User: What is the target, and where does the binder sit on it?

Advisor: It is a DinB family protein from Acidobacteriota. The site takes in the start of its chain and a helical face that mixes charged and nonpolar side chains. Every structure and outcome here is a computed prediction, with no experimental measurement behind it.

User: Here is the target: MEIVAKVKTKLKLQDYRPGAIGSLLDEYERAVYDLKKVLEDVSDDAYVLVADAETKDEDCRSIETIMNHVVRAGKHYIRYIRESLSMEASPVESSKFAKDDIAVELDKVIAETEAVFLGRWDEINEKMTSVYINSGWGVRYNIDQMLEHAVVHILRHRRQIEKFKLILENN

And here is the starting design, a 79-residue minibinder: MEYELELLRAFNFTPNGNPTMLALFLRSEEEPEPVLVFLRVFKNDDGEVGVRTDGAPDDAEDLVDDFIDELFEEYDYDL

In silico complex, binder last:
């Protein structure tokens, strides 16, 4: 097995994923990387502290609840895409990952998303606007729009975590 | 079942460029979809480096262990 040279490297210019769907997955991975970077200097104590006690959204009270929501949402996006392609899809399990585990779970979301497209990039890039997904929140997406939503969802919650870090620094 | 193993993606690089999260892809003629296996390289409370494997089929354990051995031959993990 000749694995060692490839394992040494991050993505390089020649590693860009193909087509419109590939470019969205590249941006999704970059967004996840940036989110993980924002989390790196958050202590275990800060991770679980309630930063917004006034919100009605239980998923948005602390860095922990936001991050677990992000992982669950990413797993739901995978399920929706697989279902739209008539692939087997597992239910998304409820979980509450600690800080050290949540970064790993985000990497799994990227890998599991890529695995849906591996070996069929041309097919998916051709079909991306014509295969429809009914989300659990009442919005109908095509595959292209689902991935756009996935990227923006990460960006929105990274911003929210940056704000929570400032709140927690100031009390 | 006969598996072929490929590295799909590596993540979470240390400052020395050592990956600590890896997604492996197992292909078999008997399965319509490849099997994803995740490796997490970690340091325990005693300072020892270990690997957690998630998703490996029982009959691919030796193949995955061989990959892990090659990984530690290539990298000197300082976590």
């Amino acid at each position: 097995m000749e694995i060692v040279a490839k394992v040494k490297t991050k993505l390089k210019l020649q590693d860009y994923r193909p087509g419109a769907i590939g470019s969205l997955l590249d941006e999704y991975e970059r967004a996840v990387y940036d989110l993980k970077k924002v989390l790196e200097d958050v202590s275990d104590d800060a991770y679980v502290l309630v930063a917004d006690a006034e919100t009605k959204d239980e998923d948005c009270r602390s860095i922990e609840t936001i991050m677990n929501h992000v992982v669950r949402a990413g797993k739901h996006y995978i399920r929706y895409i697989r279902e739209s392609l008539s692939m087997e899809a597992s239910p998304v399990e409820s979980s509450k990952f600690a800080k050290d585990d949540i970064a790993v779970e985000l990497d799994k979301v990227i890998a599991e998303t890529e695995a849906v497209f591996l070996g069929r990039w041309d097919e998916i890039n051709e079909k991306m606007t014509s295969v429809y997904i009914n989300s659990g929140w009442g919005v109908r997406y095509n595959i292209d729009q689902m991935l756009e939503h996935a990227v923006v969802h990460i960006l929105r919650h990274r911003r929210q975590i940056e704000k929570f870090k400032l709140i927690l620094e100031n009390n | 079942m006969e598996y072929e193993l490929e590295l799909l993606r590596a993540f979470n690089f240390t400052p020395n460029g050592n990956p600590t999260m890896l997604a492996l892809f197992l292909r078999s003629e008997e399965e319509p979809e490849p099997v994803l296996v995740f490796l997490r390289v970690f340091k325990n409370d005693d300072g020892e480096v270990g690997v957690r494997t998630d998703g490996a089929p029982d009959d691919a354990e030796d193949l995955v262990d061989d990959f892990i051995d090659e990984l530690f031959e290539e990298y000197d993990y300082d976590l």

Is a variant with the binder swaps Leu8→His, Asn12→Trp, Pro15→Glu and Phe25→Gln predicted to be better, worse or the same at binding?

Advisor: Far worse, by prediction. Leu8 in the first strand rests against target Glu114, and Phe25 in the second against target Leu118, while Asn12 and Pro15 contribute little. The variant has no reliable bound position. Making those greasy contacts polar may be responsible, but the swaps cannot be separated. The starting design remains the baseline.

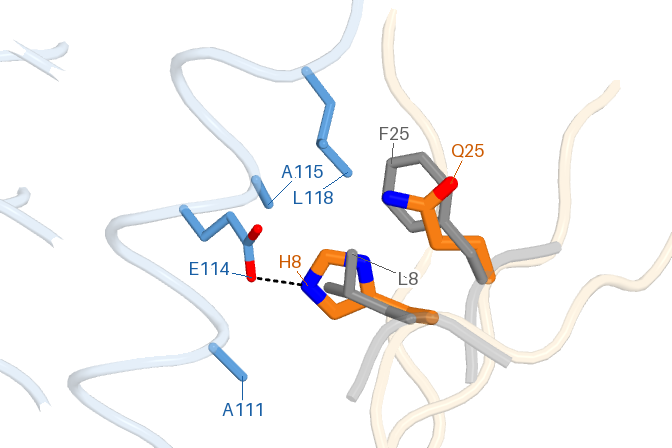
Leu8→His and Phe25→Gln near target Glu114 and Leu118, with old side chains gray, new ones orange and target residues blue. In every panel, a dashed line is a polar contact in that particular model; the discussion ignores those that don't recur across predictions.

User: How would you characterise the impact of Leu8→Arg and Leu36→Tyr on the bound state?

Advisor: It is predicted to be greatly destabilised. Leu36, in the third strand, lies against target Glu112 and Ala115, where tyrosine may be too bulky. Arg8 could in principle pair with target Glu114, but no convincing complex emerges to show it.

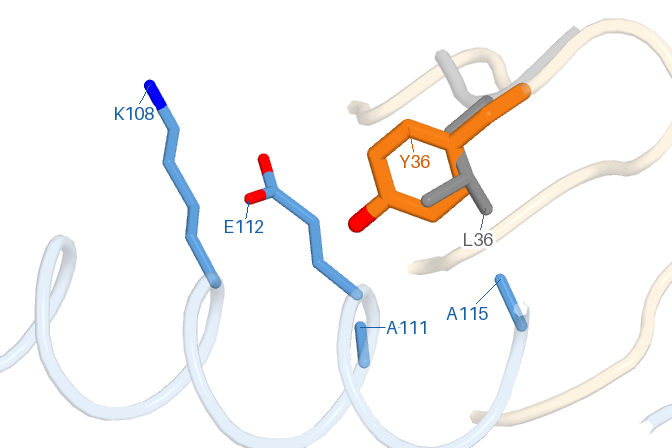
Leu36→Tyr beside target Ala111, Glu112 and Ala115.

User: Rate Arg9→Trp with Arg40→Tyr as a modification.

Advisor: Very harmful, the predictions say. Arg9 forms a salt bridge with target Glu114, though it also sits near the positive Arg17. Arg40, in the third strand, bridges to target Asp101, hydrogen-bonds to the Asp100 backbone and touches Val104. Aromatic rings cannot replace those charge pairs, which may be why the binder finds no dependable placement.

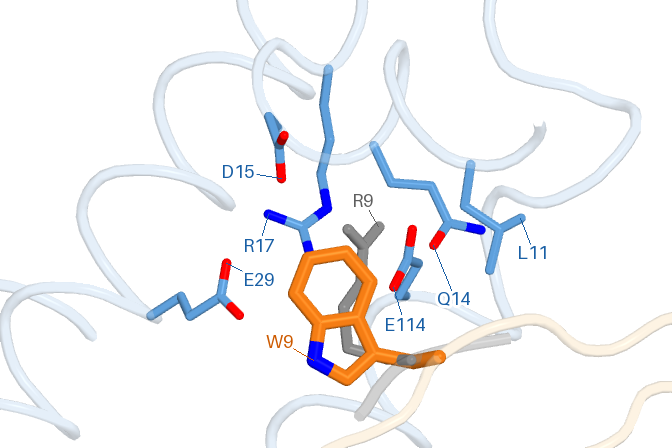
Arg9→Trp near target Arg17, Glu29 and Glu114.

User: How does a variant carrying Phe11→Asn, Glu33→Trp, Arg40→His and Glu70→Val fare against the baseline?

Advisor: Much worse in the model. Phe11, in the first strand, covers target Asp107, Ile110 and Ala111. Glu33, in a loop, pairs with target Arg82, and Glu70, on the helix, leans on target Met1 and Ile3. These and Arg40's contacts are all disturbed at once, and with no trustworthy pose, blame cannot be assigned.

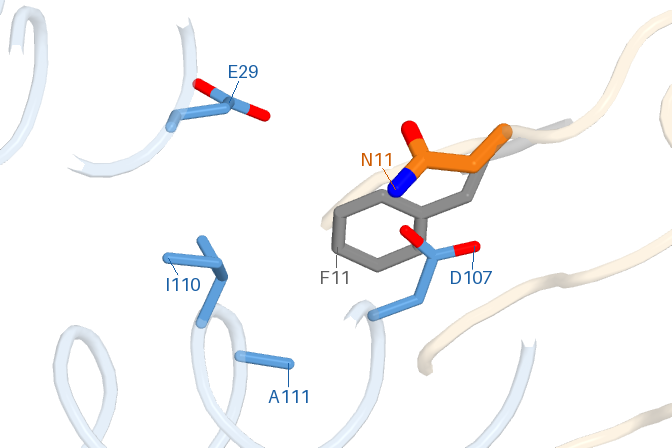
Phe11→Asn among target Asp107, Ile110 and Ala111.

User: What do Phe38→Tyr and Asp54→Glu do to the bound state?

Advisor: They are predicted to stabilise it. In the third strand, Phe38 touches target Lys108 and Ala111; tyrosine gives up Ala111 but keeps Lys108 and hydrogen-bonds to Glu112. In the fourth strand, Glu54 preserves the salt bridge to target Lys108 with a longer reach. Binder Glu70 also picks up target Val4. Either swap could supply the gain, and both enter the baseline.

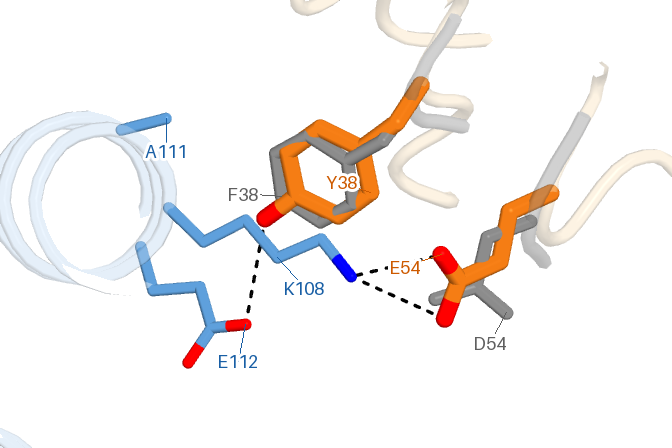
Phe38→Tyr and Asp54→Glu near target Lys108, Ala111 and Glu112.

User: How do you rate Leu36→Ile with Phe67→Leu?

Advisor: Most likely very harmful. Ile36 keeps target Glu112 but loses Ala115, perhaps because it branches closer to the backbone. On the helix, Leu67 touches target Met1 as well as the Ile3 that phenylalanine meets, and binder Phe25 gains target Ala115. The contacts alone do not explain so large a predicted drop.

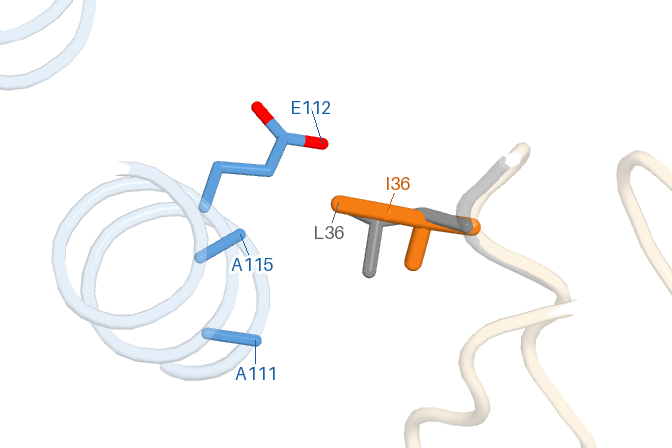
Leu36→Ile beside target Ala111, Glu112 and Ala115.

User: Is the Phe11→Leu, Glu70→Gly variant better or worse than the baseline?

Advisor: It is predicted to be far worse, with no settled binding position. Leucine offers less surface than Phe11's ring to target Ile110 and Ala111. Glycine removes the side chain that touches target Met1 and Val4 and hydrogen-bonds to the Met1 backbone, and it may also loosen the binder's helix.

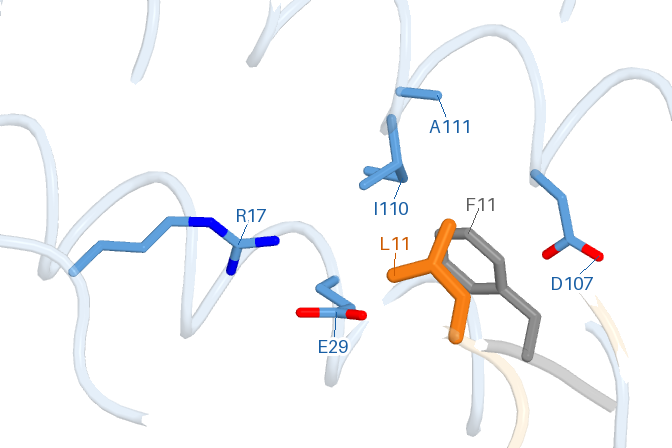
Phe11→Leu near target Asp107, Ile110 and Ala111.

User: How does the bound state respond to Arg40→Glu and Glu70→Asp?

Advisor: The model has it strongly destabilised, leaving no credible pose. Glu40 would bring a negative charge toward target Asp100 and Asp101, where arginine is complementary. Asp70 keeps its charge but may be too short to reach target Met1. Either could matter.

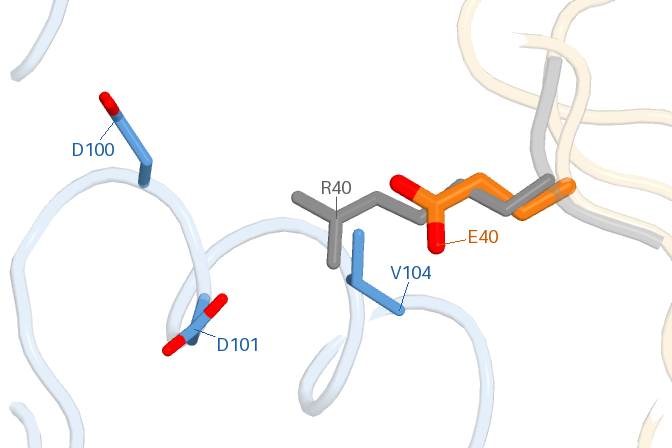
Arg40→Glu near target Asp100, Asp101 and Val104.

User: What is your rating of Tyr38→Phe with Glu54→Lys?

Advisor: Very harmful to predicted binding. Phe38 regains target Ala111 but loses the hydrogen bond to Glu112, while Lys54 replaces the salt bridge to target Lys108 with a like-charge encounter. Binder Glu74 and Tyr75 also lose target Lys8. Since the starting design accommodates Phe38, repulsion at position 54 is the likelier cause.

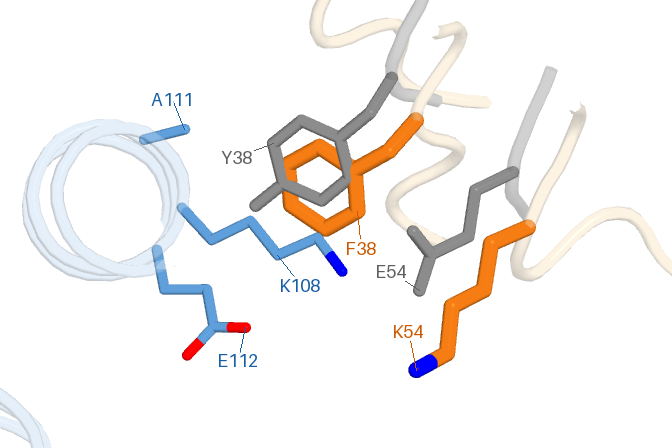
Tyr38→Phe and Glu54→Lys near target Lys108, Ala111 and Glu112.

User: Better, worse or the same with Leu36→Lys and Phe67→Trp?

Advisor: Far worse, as computed. Lys36 holds target Glu112 but loses Ala115 and brings its positive charge close to Arg82. Trp67 reaches target Met1 alongside Ile3, yet the binder moves, and its Glu70 and Glu74 let go of target Val4. Repulsion, the larger ring or both could be responsible.

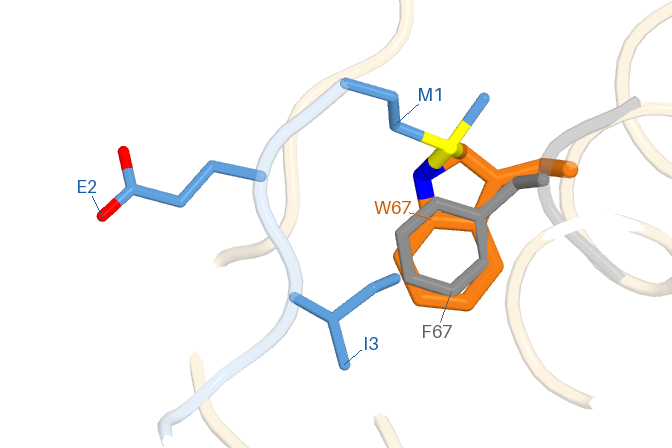
Phe67→Trp beside target Met1, Glu2 and Ile3.

User: What is the impact of Ala23→Asp and Glu33→Asp on the complex?

Advisor: A large predicted destabilisation, with no well-defined placement. Ala23, in the second strand, only grazes target Ala111, so aspartate might trap a charge against a nonpolar surface. Asp33 may be too short to maintain Glu33's salt bridge with target Arg82.

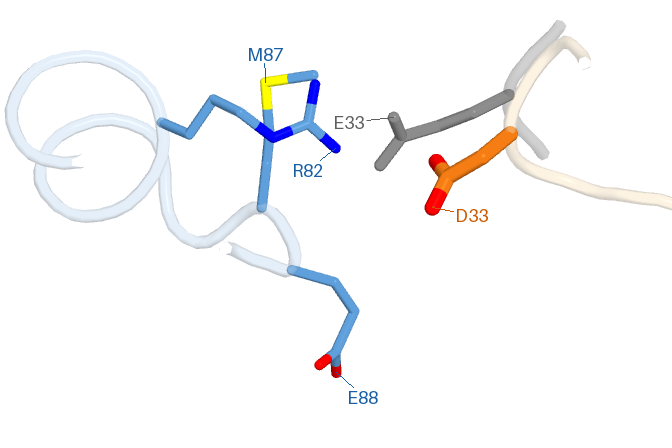
Glu33→Asp near target Arg82 and Met87, with the variant laid onto the baseline's pose.

User: Rate Leu8→Val together with Glu74→Asp.

Advisor: Very harmful, going by the prediction. In the baseline, Leu8 spans target Ala111, Glu114 and Leu118, whereas valine retains only Glu114. On the helix, Glu74 touches target Val4 and forms a salt bridge with Lys8, but aspartate makes no lasting contact. The pose moves too. Both swaps keep the chemistry while shortening the side chain, which suggests that reach matters.

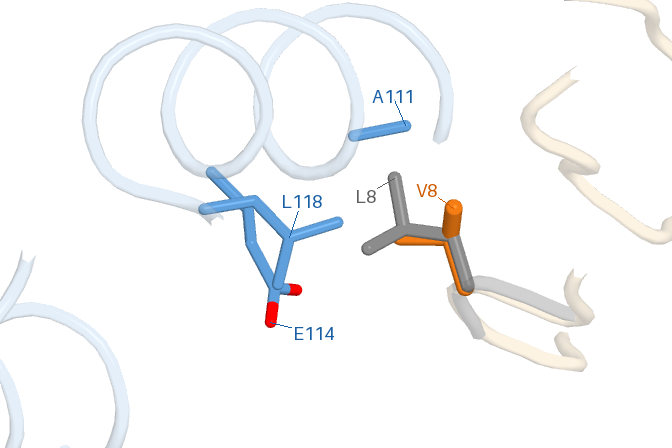
Leu8→Val near target Ala111, Glu114 and Leu118.

User: How does a variant with Met21→Phe and Glu31→Leu compare with the baseline?

Advisor: It is predicted to bind better. Met21, in the second strand, lies on target Val104 and Asp107; phenylalanine keeps these and adds Lys108, plausibly by resting its ring on the lysine's hydrocarbon stem. Binder Tyr75 loses target Lys8. Loop position 31 has no stable contact before or after, so Phe21 is the likelier contributor, though it is not tested alone. Both swaps are carried forward.

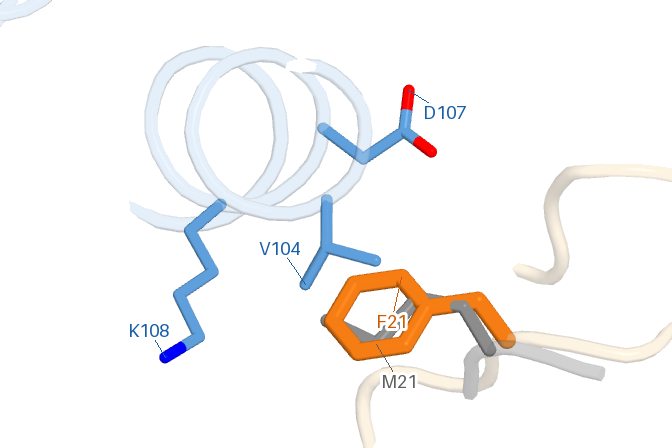
Met21→Phe against target Val104, Asp107 and Lys108.

User: How would you characterise the bound state with Phe11→Leu and Asp45→Glu?

Advisor: Greatly destabilised, according to the model. Leu11 touches target Glu29 and Asp107 but loses Ile110 and Ala111, the nonpolar part of the ring's footing. Binder Phe21 slips off target Val104, and binder Leu36 off target Ala115. Loop position 45 stays clear of the target either way, so losing the ring is the more plausible explanation.

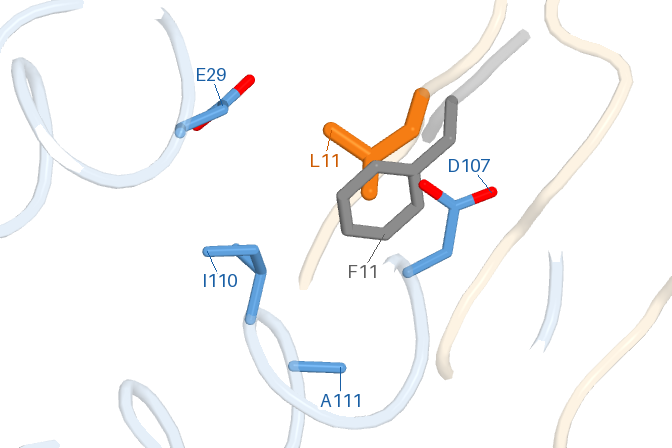
Phe11→Leu among target Glu29, Asp107, Ile110 and Ala111.

User: How do Leu7→Ile, Leu8→Ile, Phe13→Met and Gly50→Ala rate?

Advisor: Beneficial, most likely. The binder shifts, and its first strand changes partners. Position 7 moves from target Val7 to Leu118. Position 8 leaves target Ala111, Glu114 and Leu118 to touch Ile3, and both it and binder Ala10 form backbone hydrogen bonds with target Val4. Met13 reaches target Ala5 and Lys8, where Phe13 has no persistent contact in the baseline, while Ala50 stays off the interface.

Isoleucine favors strand conformations, which may encourage this backbone pairing, though no single swap can claim the credit. The predicted gain comes despite Tyr38 losing its hydrogen bond to target Glu112 and Arg40 losing its links to target Asp100 and Asp101. This variant becomes the baseline.

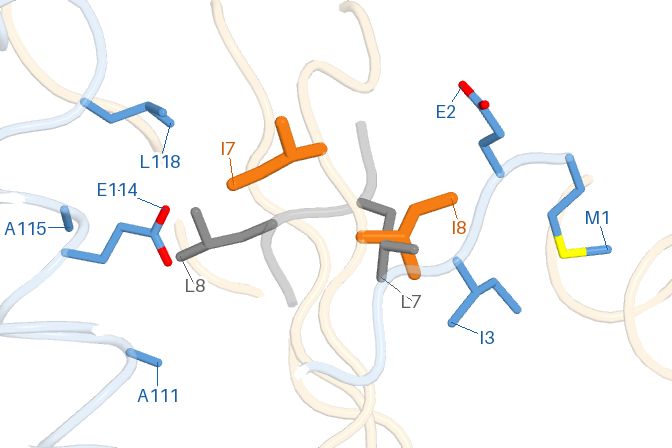
Leu7→Ile and Leu8→Ile near target Ile3, Glu114 and Leu118.

User: With Phe25→Gly and Glu70→Gln, is the variant better than the baseline, worse or the same?

Advisor: Much worse, by prediction. Phe25 now covers target Ala111, Glu114, Ala115 and Leu118, and glycine abandons that patch. Gln70 leaves target Met1 and only brushes the residues after it. The binder repositions, and its Ile8 loses the backbone pairing with target Val4. Removing the ring probably matters most, although the swaps come together.

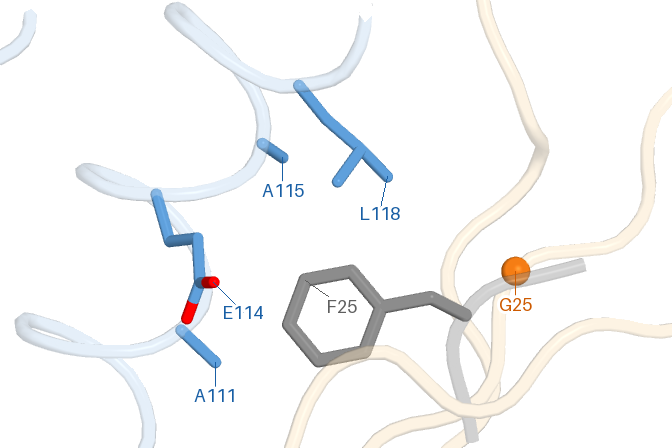
Phe25→Gly facing target Ala111, Glu114, Ala115 and Leu118.

User: What effect do Glu6→Val, Arg9→Glu, Asn12→Asp and Arg27→Gln have on the bound state?

Advisor: They are predicted to destabilise it. Glu9 gains a salt bridge with target Arg17, but it now faces the like-charged Glu114 and loses Val4, so one repulsion replaces another. Val6 and Gln27 hardly reach target Leu118, which Glu6 rests on and whose backbone Arg27 hydrogen-bonds to. Position 12 stays unengaged. Binder Tyr38 recovers its hydrogen bond to target Glu112, apparently without compensating.

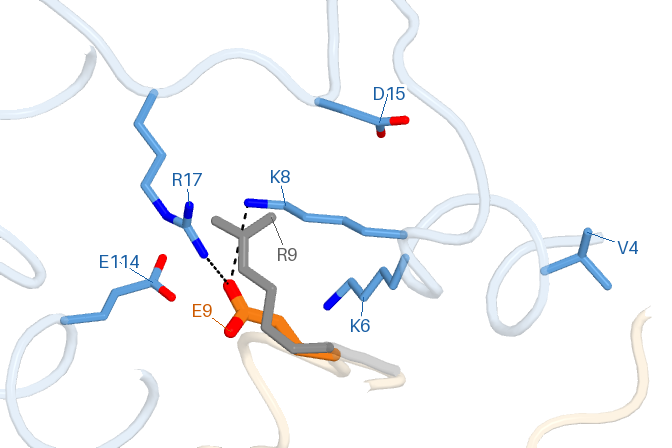
Arg9→Glu near target Val4, Arg17 and Glu114.

User: Which design comes out best overall?

Advisor: The one combining Leu7→Ile, Leu8→Ile, Phe13→Met, Met21→Phe, Glu31→Leu, Phe38→Tyr, Gly50→Ala and Asp54→Glu. It is predicted to bind far better than the start, with a confidently modelled interface.

Its sequence is: MEYELEIIRAFNMTPNGNPTFLALFLRSEELPEPVLVYLRVFKNDDGEVAVRTEGAPDDAEDLVDDFIDELFEEYDYDL

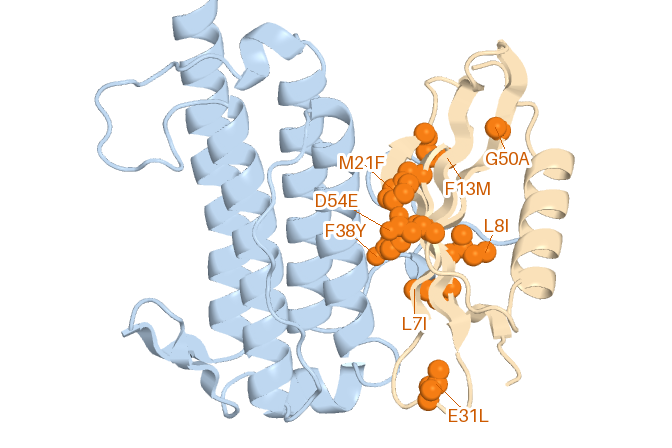
The whole final complex, with the target pale blue, the binder pale orange and side chains that differ from the start as orange spheres.

User: What does this target want from a binder?

Advisor: The predictions favor broad rings along its helical face: binder Phe11 on target Ile110 and Ala111, Phe21 on target Val104 and Lys108, Phe25 on target Ala115 and Leu118, and Tyr38 on target Lys108 and Ala111, with Leu36 alongside. They also favor a first strand whose Ile8 and Ala10 pair with the backbone of target Val4, while binder Phe67, Glu70, Glu74 and Tyr75 gather around target Met1 and Ile3.

The preferred charges are binder Glu54 facing target Lys108, Glu33 facing target Arg82 and, less clearly, Arg9 facing target Glu114. Binder Arg40 and Tyr38 can evidently give up their polar bonds in the shifted pose.

The predictions argue against shrinking the rings at binder positions 11 and 25, shortening the contacting glutamates, or placing lysine at 36 or 54. Since every variant combines swaps, each preference for a single position remains an inference.